Scientist: The surface this nanobody covers is mostly β-strand, edged by loops and one short helical stretch. It belongs to a LytR/AlgR family response regulator transcription factor from Streptococcus, possibly a single domain of it. Both chains are numbered sequentially.

Target: MTDAELQEAIDSVLLHAYHNLSQTVSESAFVFKNGHSHIQVPFADILYFETSPTIHKVVLTTKSGHMEFYGKVSDIAKADDRLYQSHRSFVVNPENIVEVDRTNGIVHFENGESCFFSKLKLRGLIDRIEGR

Starting nanobody: QVQLVESGGGLVQPGGSLRLSCAASGIISNIIMTGWYRQAPGKQRELVARSIGAYSTKYADSVKGRFTISRDNDKSTVYLQMNSLKPEDTAVYYCNIVQRHPDDDDTDESWGQGTQVTVSS

Predicted complex (target, then binder):
């Protein structure tokens, strides 16, 4: 094997590894599009979505910050089955939940953020947290 | 039903302080969230501070270290201490609470009518 052939083989391996990493990053993202909004964020960063005080808007809270965009929390929940609508105003990422306060109907996340769940959603919420 | 009345707004110089109060009255059950929002002219209402449960407090980045949300001992009055005020803090400030009803586990959100804060030289 010549040096040139070795370099081409190394380049090919690096290109395939990059392609596979790009597919993995795409599967690890949350993507939401409608006529007004195009949101793409790492799924692992998502804590929860909340109905905004601004009509027709949703606030996304992540590990690093917040963003507001046009949408409804119910459409967010339908867009990605890894998410769970815990309350009429909240959609949570179960992967980032650290505690469920059943007495007060509160969900706690790693960074000190919190939101609500309703009584009827508790069983589904626990199933999502425990079932992977 | 809960009624919320804000007070403590006014005109203040940059660098000054104000303490906003929000008195809750009526039928009060389990208050699980207290908060303050604000709306400047031509802008949308935004979160300033909120407290959920005993341990979860969240502030907008623009007010961290300057503003503090708190409640009194009987938990019927919510406060926002605002220090080091800037012209960008000029807005109508709204008190907000969420209650969980013991009978049906539903939540009710209540809002005050707002108090004006103006920061100008």
């Amino acid at each position: 094997m010549t040096d040139a052939e070795l370099q081409e083989a190394i380049d090919s391996v690096l290109l395939h590894a990059y392609h596979n990493l790009s597919q993995t990053v795409s599967e690890s993202a949350f993507v939401f599009k409608n006529g007004h909004s195009h949101i793409q964020v790492p799924f692992a960063d998502i804590l929860y979505f909340e109905t905004s005080p601004t009509i027709h808007k949703v606030v996304l809270t992540t590990k690093s910050g917040h963003m507001e965009f046009y949408g409804k929390v119910s459409d967010i929940a339908k867009a990605d089955d890894r998410l769970y609508q815990s309350h009429r105003s909240f959609v949570v990422n179960p992967e980032n939940i650290v505690e469920v306060d059943r007495t007060n109907g509160i969900v706690h996340f790693e960074n000190g953020e919190s939101c609500f769940f309703s009584k009827l959603k508790l069983r589904g919420l626990i199933d999502r947290i425990e079932g992977r | 039903q809960v009624q919320l009345v804000e007070s403590g707004g006014g005109l203040v110089q940059p660098g000054g302080s104000l303490r906003l109060s929000c008195a809750a009255s009526g039928i009060i059950s389990n208050i699980i969230m207290t908060g303050w929002y604000r709306q400047a002219p031509g802008k949308q209402r935004e979160l300033v501070a909120r407290s959920i449960g005993a341990y979860s407090t969240k502030y907008a980045d623009s007010v961290k270290g300057r503003f503090t949300i708190s409640r009194d001992n009987d938990k019927s009055t919510v406060y926002l201490q605002m220090n080091s005020l800037k012209p960008e803090d000029t807005a109508v400030y709204y008190c907000n609470i969420v209650q969980r009803h013991p009978d049906d586990d539903d939540t009710d959100e209540s809002w005050g009518q707002g108090t004006q804060v103006t920061v100008s030289s």

What holds the two together at the outset?

Colleague: Structures and outcomes alike are computational estimates; nothing here has been measured. In the starting model, CDR1 and CDR2 lie over the strands. I32, M33 and I52 sit against target F116, R50 pairs with target E50, and K58 pairs with target E113. CDR3 reaches the loops and K119: R100 hydrogen-bonds to the backbone of target N104, G105 and F117, while D106 forms a salt bridge with target R88. This design is the first baseline.

Scientist: Take I32F in CDR1 with R50L and K58V in CDR2. What happens?

Colleague: This variant is predicted to weaken binding, so the baseline stays. R50 hydrogen-bonds to target Y48 and pairs with E50; K58 bonds to T61 and pairs with E113. Leucine and valine carry no charge to answer those two acids, a likely reason for the loss. The model finds no reliable placement for the variant, so its new contacts can't be read, and I32F can't be judged separately.

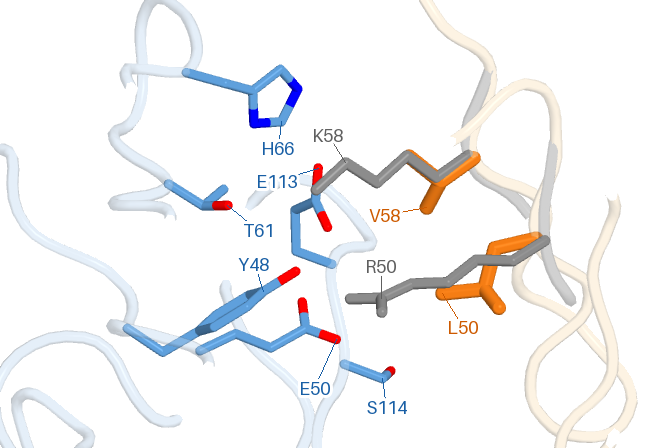
R50L and K58V, with old side chains in gray, new ones in orange and target residues Y48, E50, T61, H66, E113 and S114 in blue, laid onto the earlier design's pose. The close-ups each come from a single predicted structure, whose polar contacts are dashed; the text follows the consensus of the predictions, so the two can differ.

Scientist: Next, Y55R in CDR2, with R100Y and D104E in CDR3.

Colleague: Together they are predicted to improve binding, and this variant becomes the baseline. Y55 had no steady contact; R55 forms a salt bridge with target E99 and lies against H108. Y100 gives up the hydrogen bonds of R100 but still rests on N104. Position 104 has no steady contact either way. The new charge pairing at 55 probably contributes, though the three substitutions aren't separated.

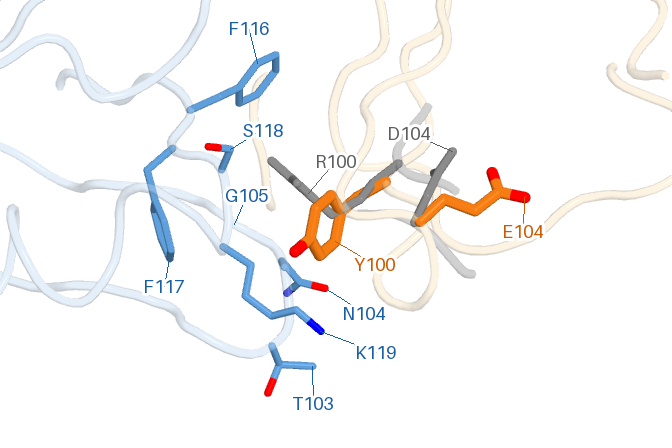
R100Y and D104E beside target residues T103, N104, G105, F116, F117, S118 and K119.

Scientist: On that baseline, R50G in CDR2 plus P102L and D105R in CDR3?

Colleague: The predicted effect is strongly negative, and the baseline is kept. R50 was paired with target E50, P102 made a backbone hydrogen bond to K119, and the D105 side chain bonded to the backbone of K119 and L120. Glycine has no side chain to reach E50, and R105 would bring positive charge towards K119; either could hurt. Again there is no dependable pose to check.

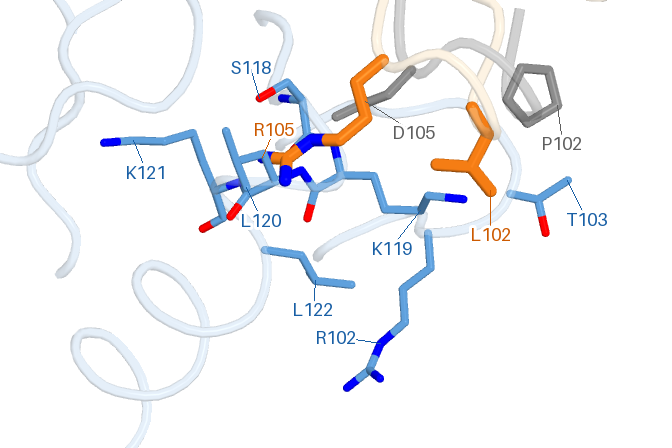
P102L and D105R laid onto the earlier design's pose, with target residues R102, T103, S118, K119, L120, K121 and L122.

Scientist: And I28T in CDR1, K58R in CDR2 and D105P in CDR3?

Colleague: This set is predicted to be helpful and is carried forward. R58 keeps the hydrogen bonds of K58 to target Y48 and T61 and adds a salt bridge with E113, a plausible source of the gain. P105 swaps side-chain bonds for a backbone-to-backbone one with K119, and touches L120. Position 28 has no steady contact before or after. T107 loses its hydrogen bonds to R88, evidently a tolerable cost.

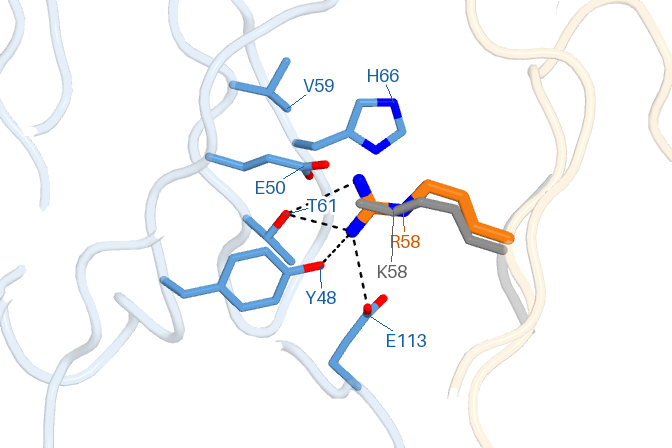
K58R among target residues Y48, E50, V59, T61, H66 and E113.

Scientist: Now three CDR3 substitutions: V98M, Y100D and P105D.

Colleague: A large predicted loss, so the baseline doesn't move. Y100 lay across target T103, N104 and G105; D100 only grazes the first two. Its smaller, non-aromatic side chain probably covers less of that loop. D105 gains a hydrogen bond to S118 but loses the backbone link to K119, while M98 still meets F116. The bundle doesn't show which change costs most.

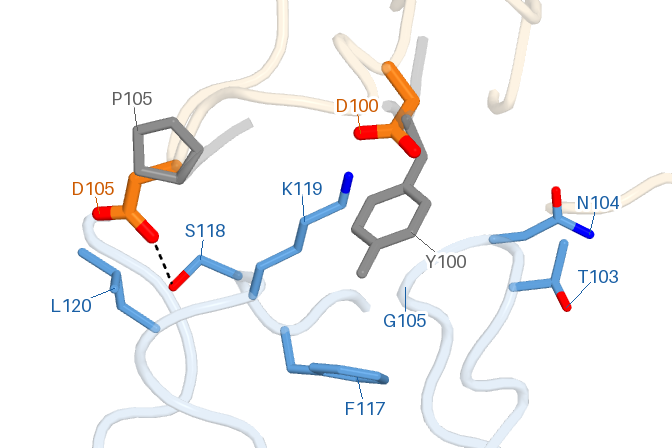
Y100D and P105D near target residues T103, N104, G105, F117, S118, K119 and L120.

Scientist: What about Y100L alone?

Colleague: By itself, it is predicted to impair binding, and the baseline holds. L100 keeps its contact with target N104 but drops T103 and G105. Leucine is greasy enough but lacks the aromatic ring, which may be why it covers the loop less well. A new contact between T107 and F116 doesn't make up for this.

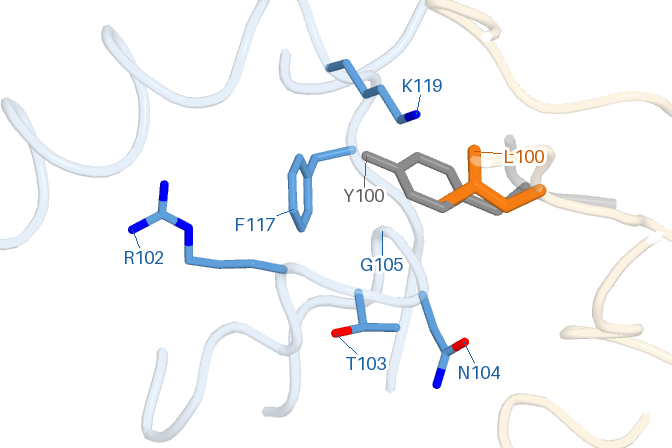
Y100L beside target residues R102, T103, N104, G105, F117 and K119.

Scientist: And R50S alone?

Colleague: It is predicted to be very harmful; the baseline remains. R50 hydrogen-bonds to target Y48 and forms a salt bridge with E50. Serine is short and uncharged, so it cannot replace that salt bridge. The model no longer places the binder with any certainty, and here a single substitution is responsible.

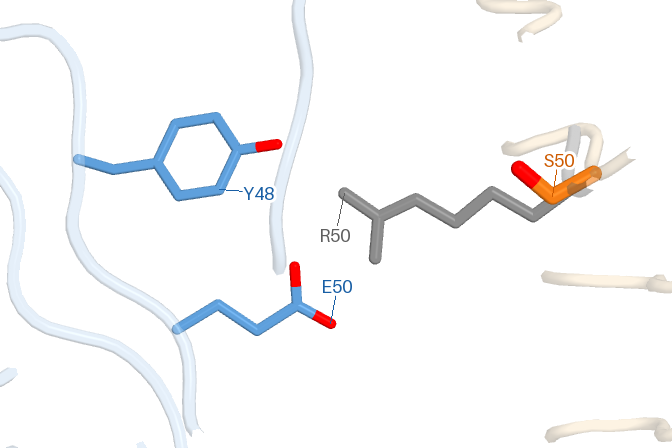
R50S facing target residues Y48 and E50.

Scientist: Then I52M in CDR2 with Y100H and E104R in CDR3?

Colleague: This variant is predicted to strengthen binding and becomes the baseline. H100 hydrogen-bonds to the backbone of target N104, G105 and F117 and also lies on G105 and F116, so its polar ring may suit this spot. M52 keeps S114 and F116 but loses I106; R104 makes only a glancing contact with S118. The whole pose shifts too, with I31 taking over from I32 against N104 and I106, so the gain can't be pinned on one residue.

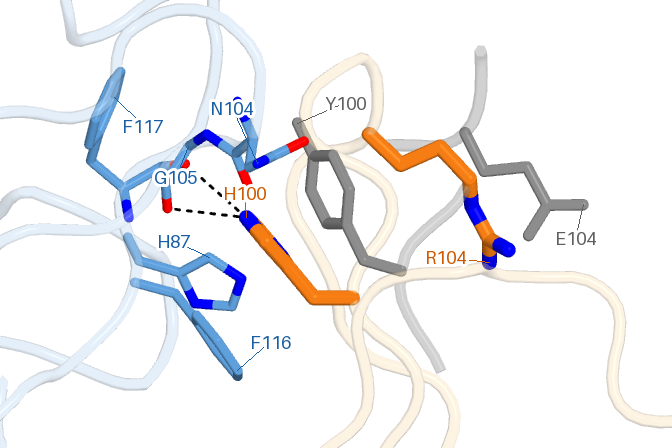
Y100H and E104R with target residues H87, N104, G105, F116 and F117, the old binder laid onto the new pose.

Scientist: With that pose, I31H and M33Y in CDR1, and V98M in CDR3?

Colleague: Binding is predicted to weaken sharply, and the baseline stays. The CDR1 contacts look fine on paper: H31 keeps target N104 and I106 and adds a hydrogen bond to N104, while Y33 keeps F116 and bonds to the backbone of S114. Elsewhere, R50 loses its bond to Y48 and R58 its salt bridge with E50. Those losses may matter, but the contacts don't fully explain so large a drop.

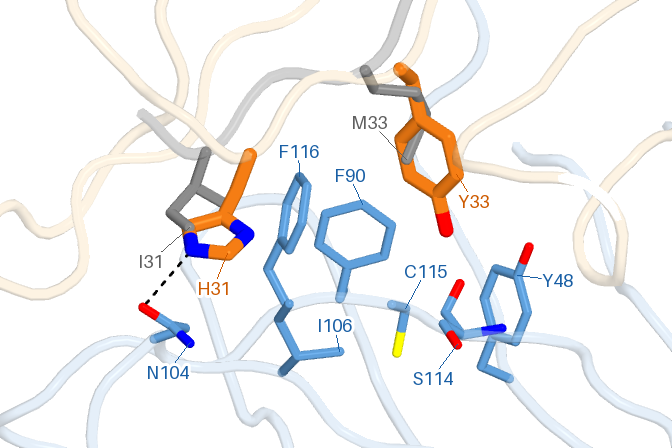
I31H and M33Y among target residues Y48, F90, N104, I106, S114, C115 and F116.

Scientist: How about I31L, R55K and T107P?

Colleague: The trio is predicted to be strongly harmful, leaving the baseline unchanged. I31 sat against target N104 and I106, R55 paired with E99, and T107 touched F116. Leucine stays greasy and lysine stays positive, so simple chemistry doesn't explain the result. Without a trustworthy pose, the cause stays open.

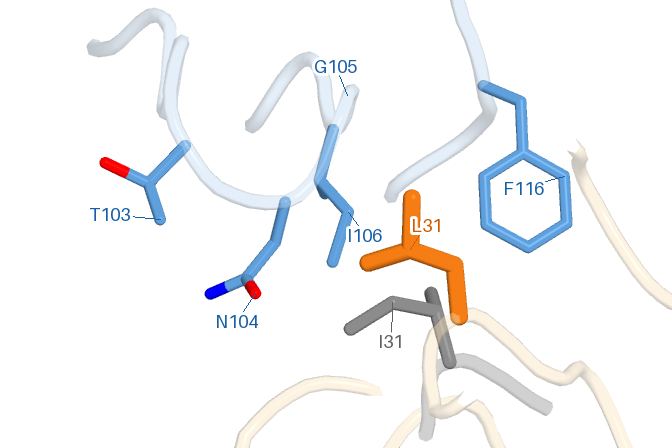
I31L near target residues T103, N104, G105, I106 and F116.

Scientist: M52I alone, in CDR2?

Colleague: The predicted effect is positive, and the variant becomes the baseline. I52 touches the same target residues as M52, S114 and F116. Around it, S56 gains hydrogen bonds to the backbone of G112 and S114, and P102 gains contact with K119. Isoleucine's more compact side chain may fit better here, though its own contacts don't prove it.

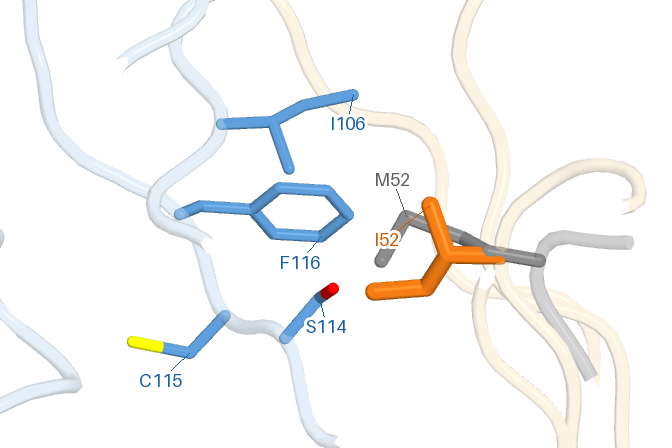
M52I beside target residues I106, S114, C115 and F116.

Scientist: Now I31H in CDR1 with H100I and D106Y in CDR3.

Colleague: A severe predicted loss; the baseline is retained. H100 bonds to the backbone of target N104, G105 and F117, and D106 forms a salt bridge with R88. Isoleucine's side chain can't hydrogen-bond and tyrosine carries no negative charge, so both anchors are probably lost. The model gives no firm pose to confirm it, nor to judge I31H.

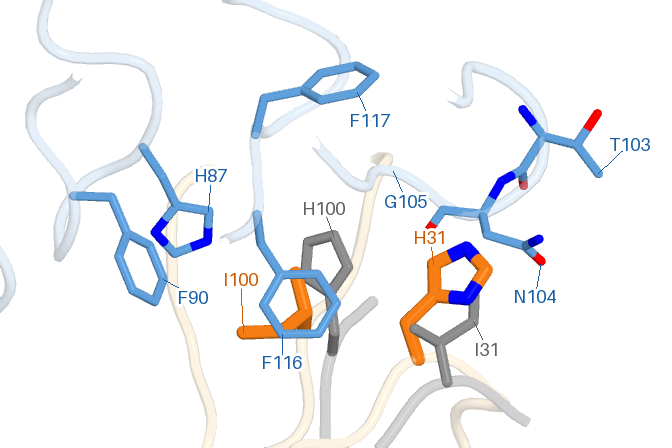
I31H and H100I with target residues H87, F90, T103, N104, G105, F116 and F117.

Scientist: And I31M, M33D and D106E?

Colleague: Far weaker binding is predicted, so the baseline stands. M33 rests on target F116, and D33 would set a negative charge against that greasy ring, a likely fault. E106 keeps the charge that faces R88, and M31 remains hydrophobic, so neither is an obvious culprit. The pose is too uncertain to settle it.

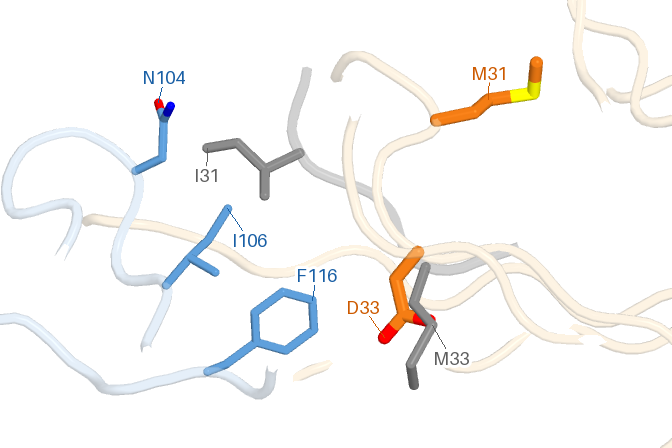
I31M and M33D laid onto the earlier design's pose, with target residues N104, I106 and F116.

Scientist: I31V, with H100L and D103G in CDR3?

Colleague: Also predicted to impair binding badly; the baseline is unchanged. V31 loses steady contact, L100 keeps only target N104, and G103 gives up the salt bridge of D103 with K119. P102 also comes away from N104, G105 and K119. Losing polar and charged partners together probably hurts, but the shares can't be divided.

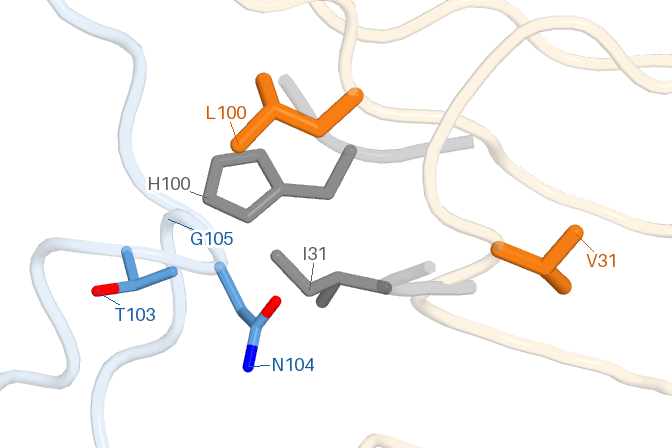
I31V and H100L near target residues T103, N104 and G105, the old binder laid onto the new pose.

Scientist: H100L by itself?

Colleague: Even alone, it is predicted to be very harmful, and the baseline is kept. L100 meets target N104 but can't replace the hydrogen bonds H100 makes to the backbone of N104, G105 and F117, the likeliest reason for the drop. The pose shifts as well: I31 leaves N104 and I106, and I32 moves onto N104 and F116.

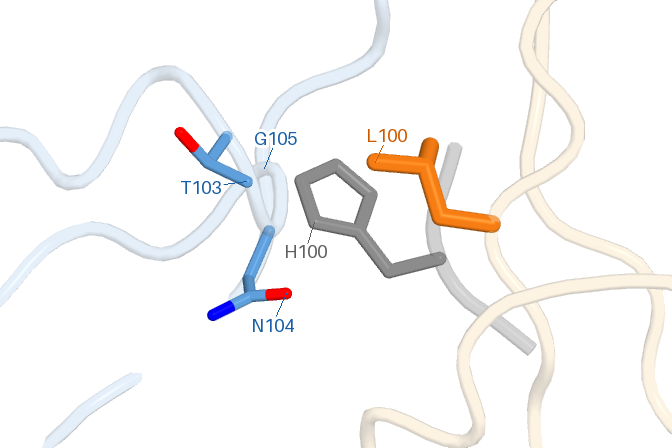
H100L with target residues T103, N104 and G105, the old binder laid onto the new pose.

Scientist: M33F, R58T and D103Q, one in each CDR?

Colleague: The prediction is a large loss, and the baseline remains. F33 still rests on target F116. R58 had paired with both E50 and E113 and bonded to Y48 and T61; T58 keeps only a hydrogen bond to E113 and contact with H66. Q103 merely brushes K119. Both uncharged replacements give up salt bridges, which probably accounts for much of the damage.

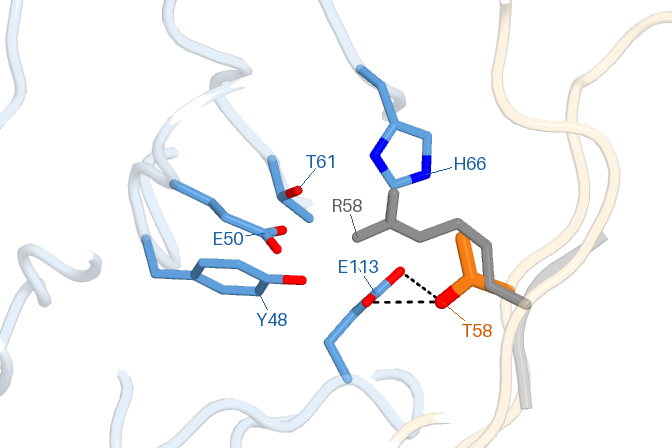
R58T among target residues Y48, E50, T61, H66 and E113.

Scientist: And R50K, I52L and S56R, all in CDR2?

Colleague: Binding is predicted to be much weaker, so the baseline is not replaced. K50 keeps the bonds to target Y48 and E50. L52 trades S114 for I106, while R56 reaches H108 and S114. Meanwhile R55 loses both E99 and H108. The bulky, positive R56 may disturb its neighbour R55, though the bundle leaves that unproven.

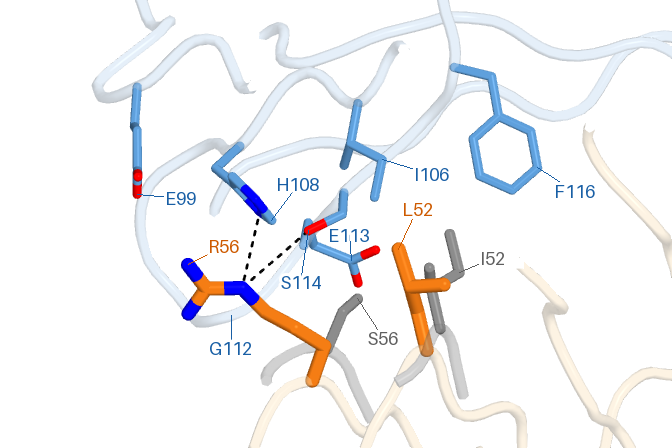
I52L and S56R beside target residues E99, I106, H108, G112, E113, S114 and F116.

Scientist: Which design stands at the end?

Colleague: The variant with M52I, predicted to bind far better than the starting nanobody.

Final nanobody: QVQLVESGGGLVQPGGSLRLSCAASGITSNIIMTGWYRQAPGKQRELVARSIGARSTRYADSVKGRFTISRDNDKSTVYLQMNSLKPEDTAVYYCNIVQHHPDRPDTDESWGQGTQVTVSS

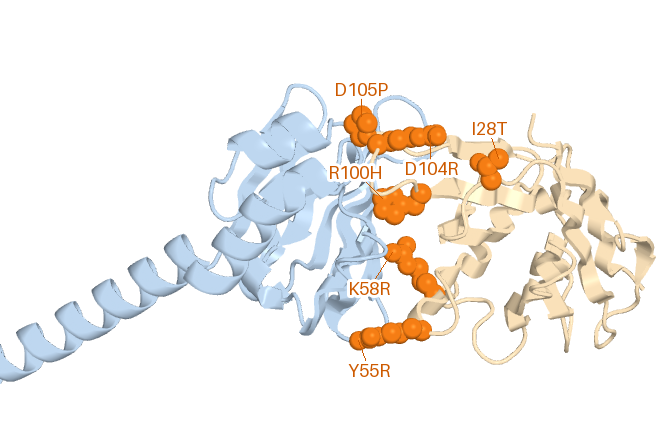
The whole final complex, target in pale blue and binder in pale orange, with side chains that differ from the start as orange spheres.

Scientist: So what does this target want from a binder?

Colleague: The predictions favor positive charge in CDR2, facing the target's acids. R50 answers E50, and serine there fails even alone; lysine keeps the contacts but appears only in a losing bundle. R58 answers E50 and E113, and R55 answers E99. Uncharged replacements at 58 are best avoided, though none is tested singly.

At 100, the predictions favor a side chain that is polar and aromatic. Histidine serves best, bonding to the loop's backbone, and leucine loses alone against both tyrosine and histidine. Position 52 favors isoleucine over methionine.

In CDR1, I31 and M33 supply a hydrophobic patch over I106 and F116. Every replacement tried at either position loses, but always in company, so treat that as caution rather than proof. The same doubt covers D103 and D106, whose negative charges meet K119 and R88, and P102 and P105, which lie along the K119 edge and H87. Avoid positive charge near K119, and a bulky arginine at 56, where S56 bonds to the backbone of G112 and S114.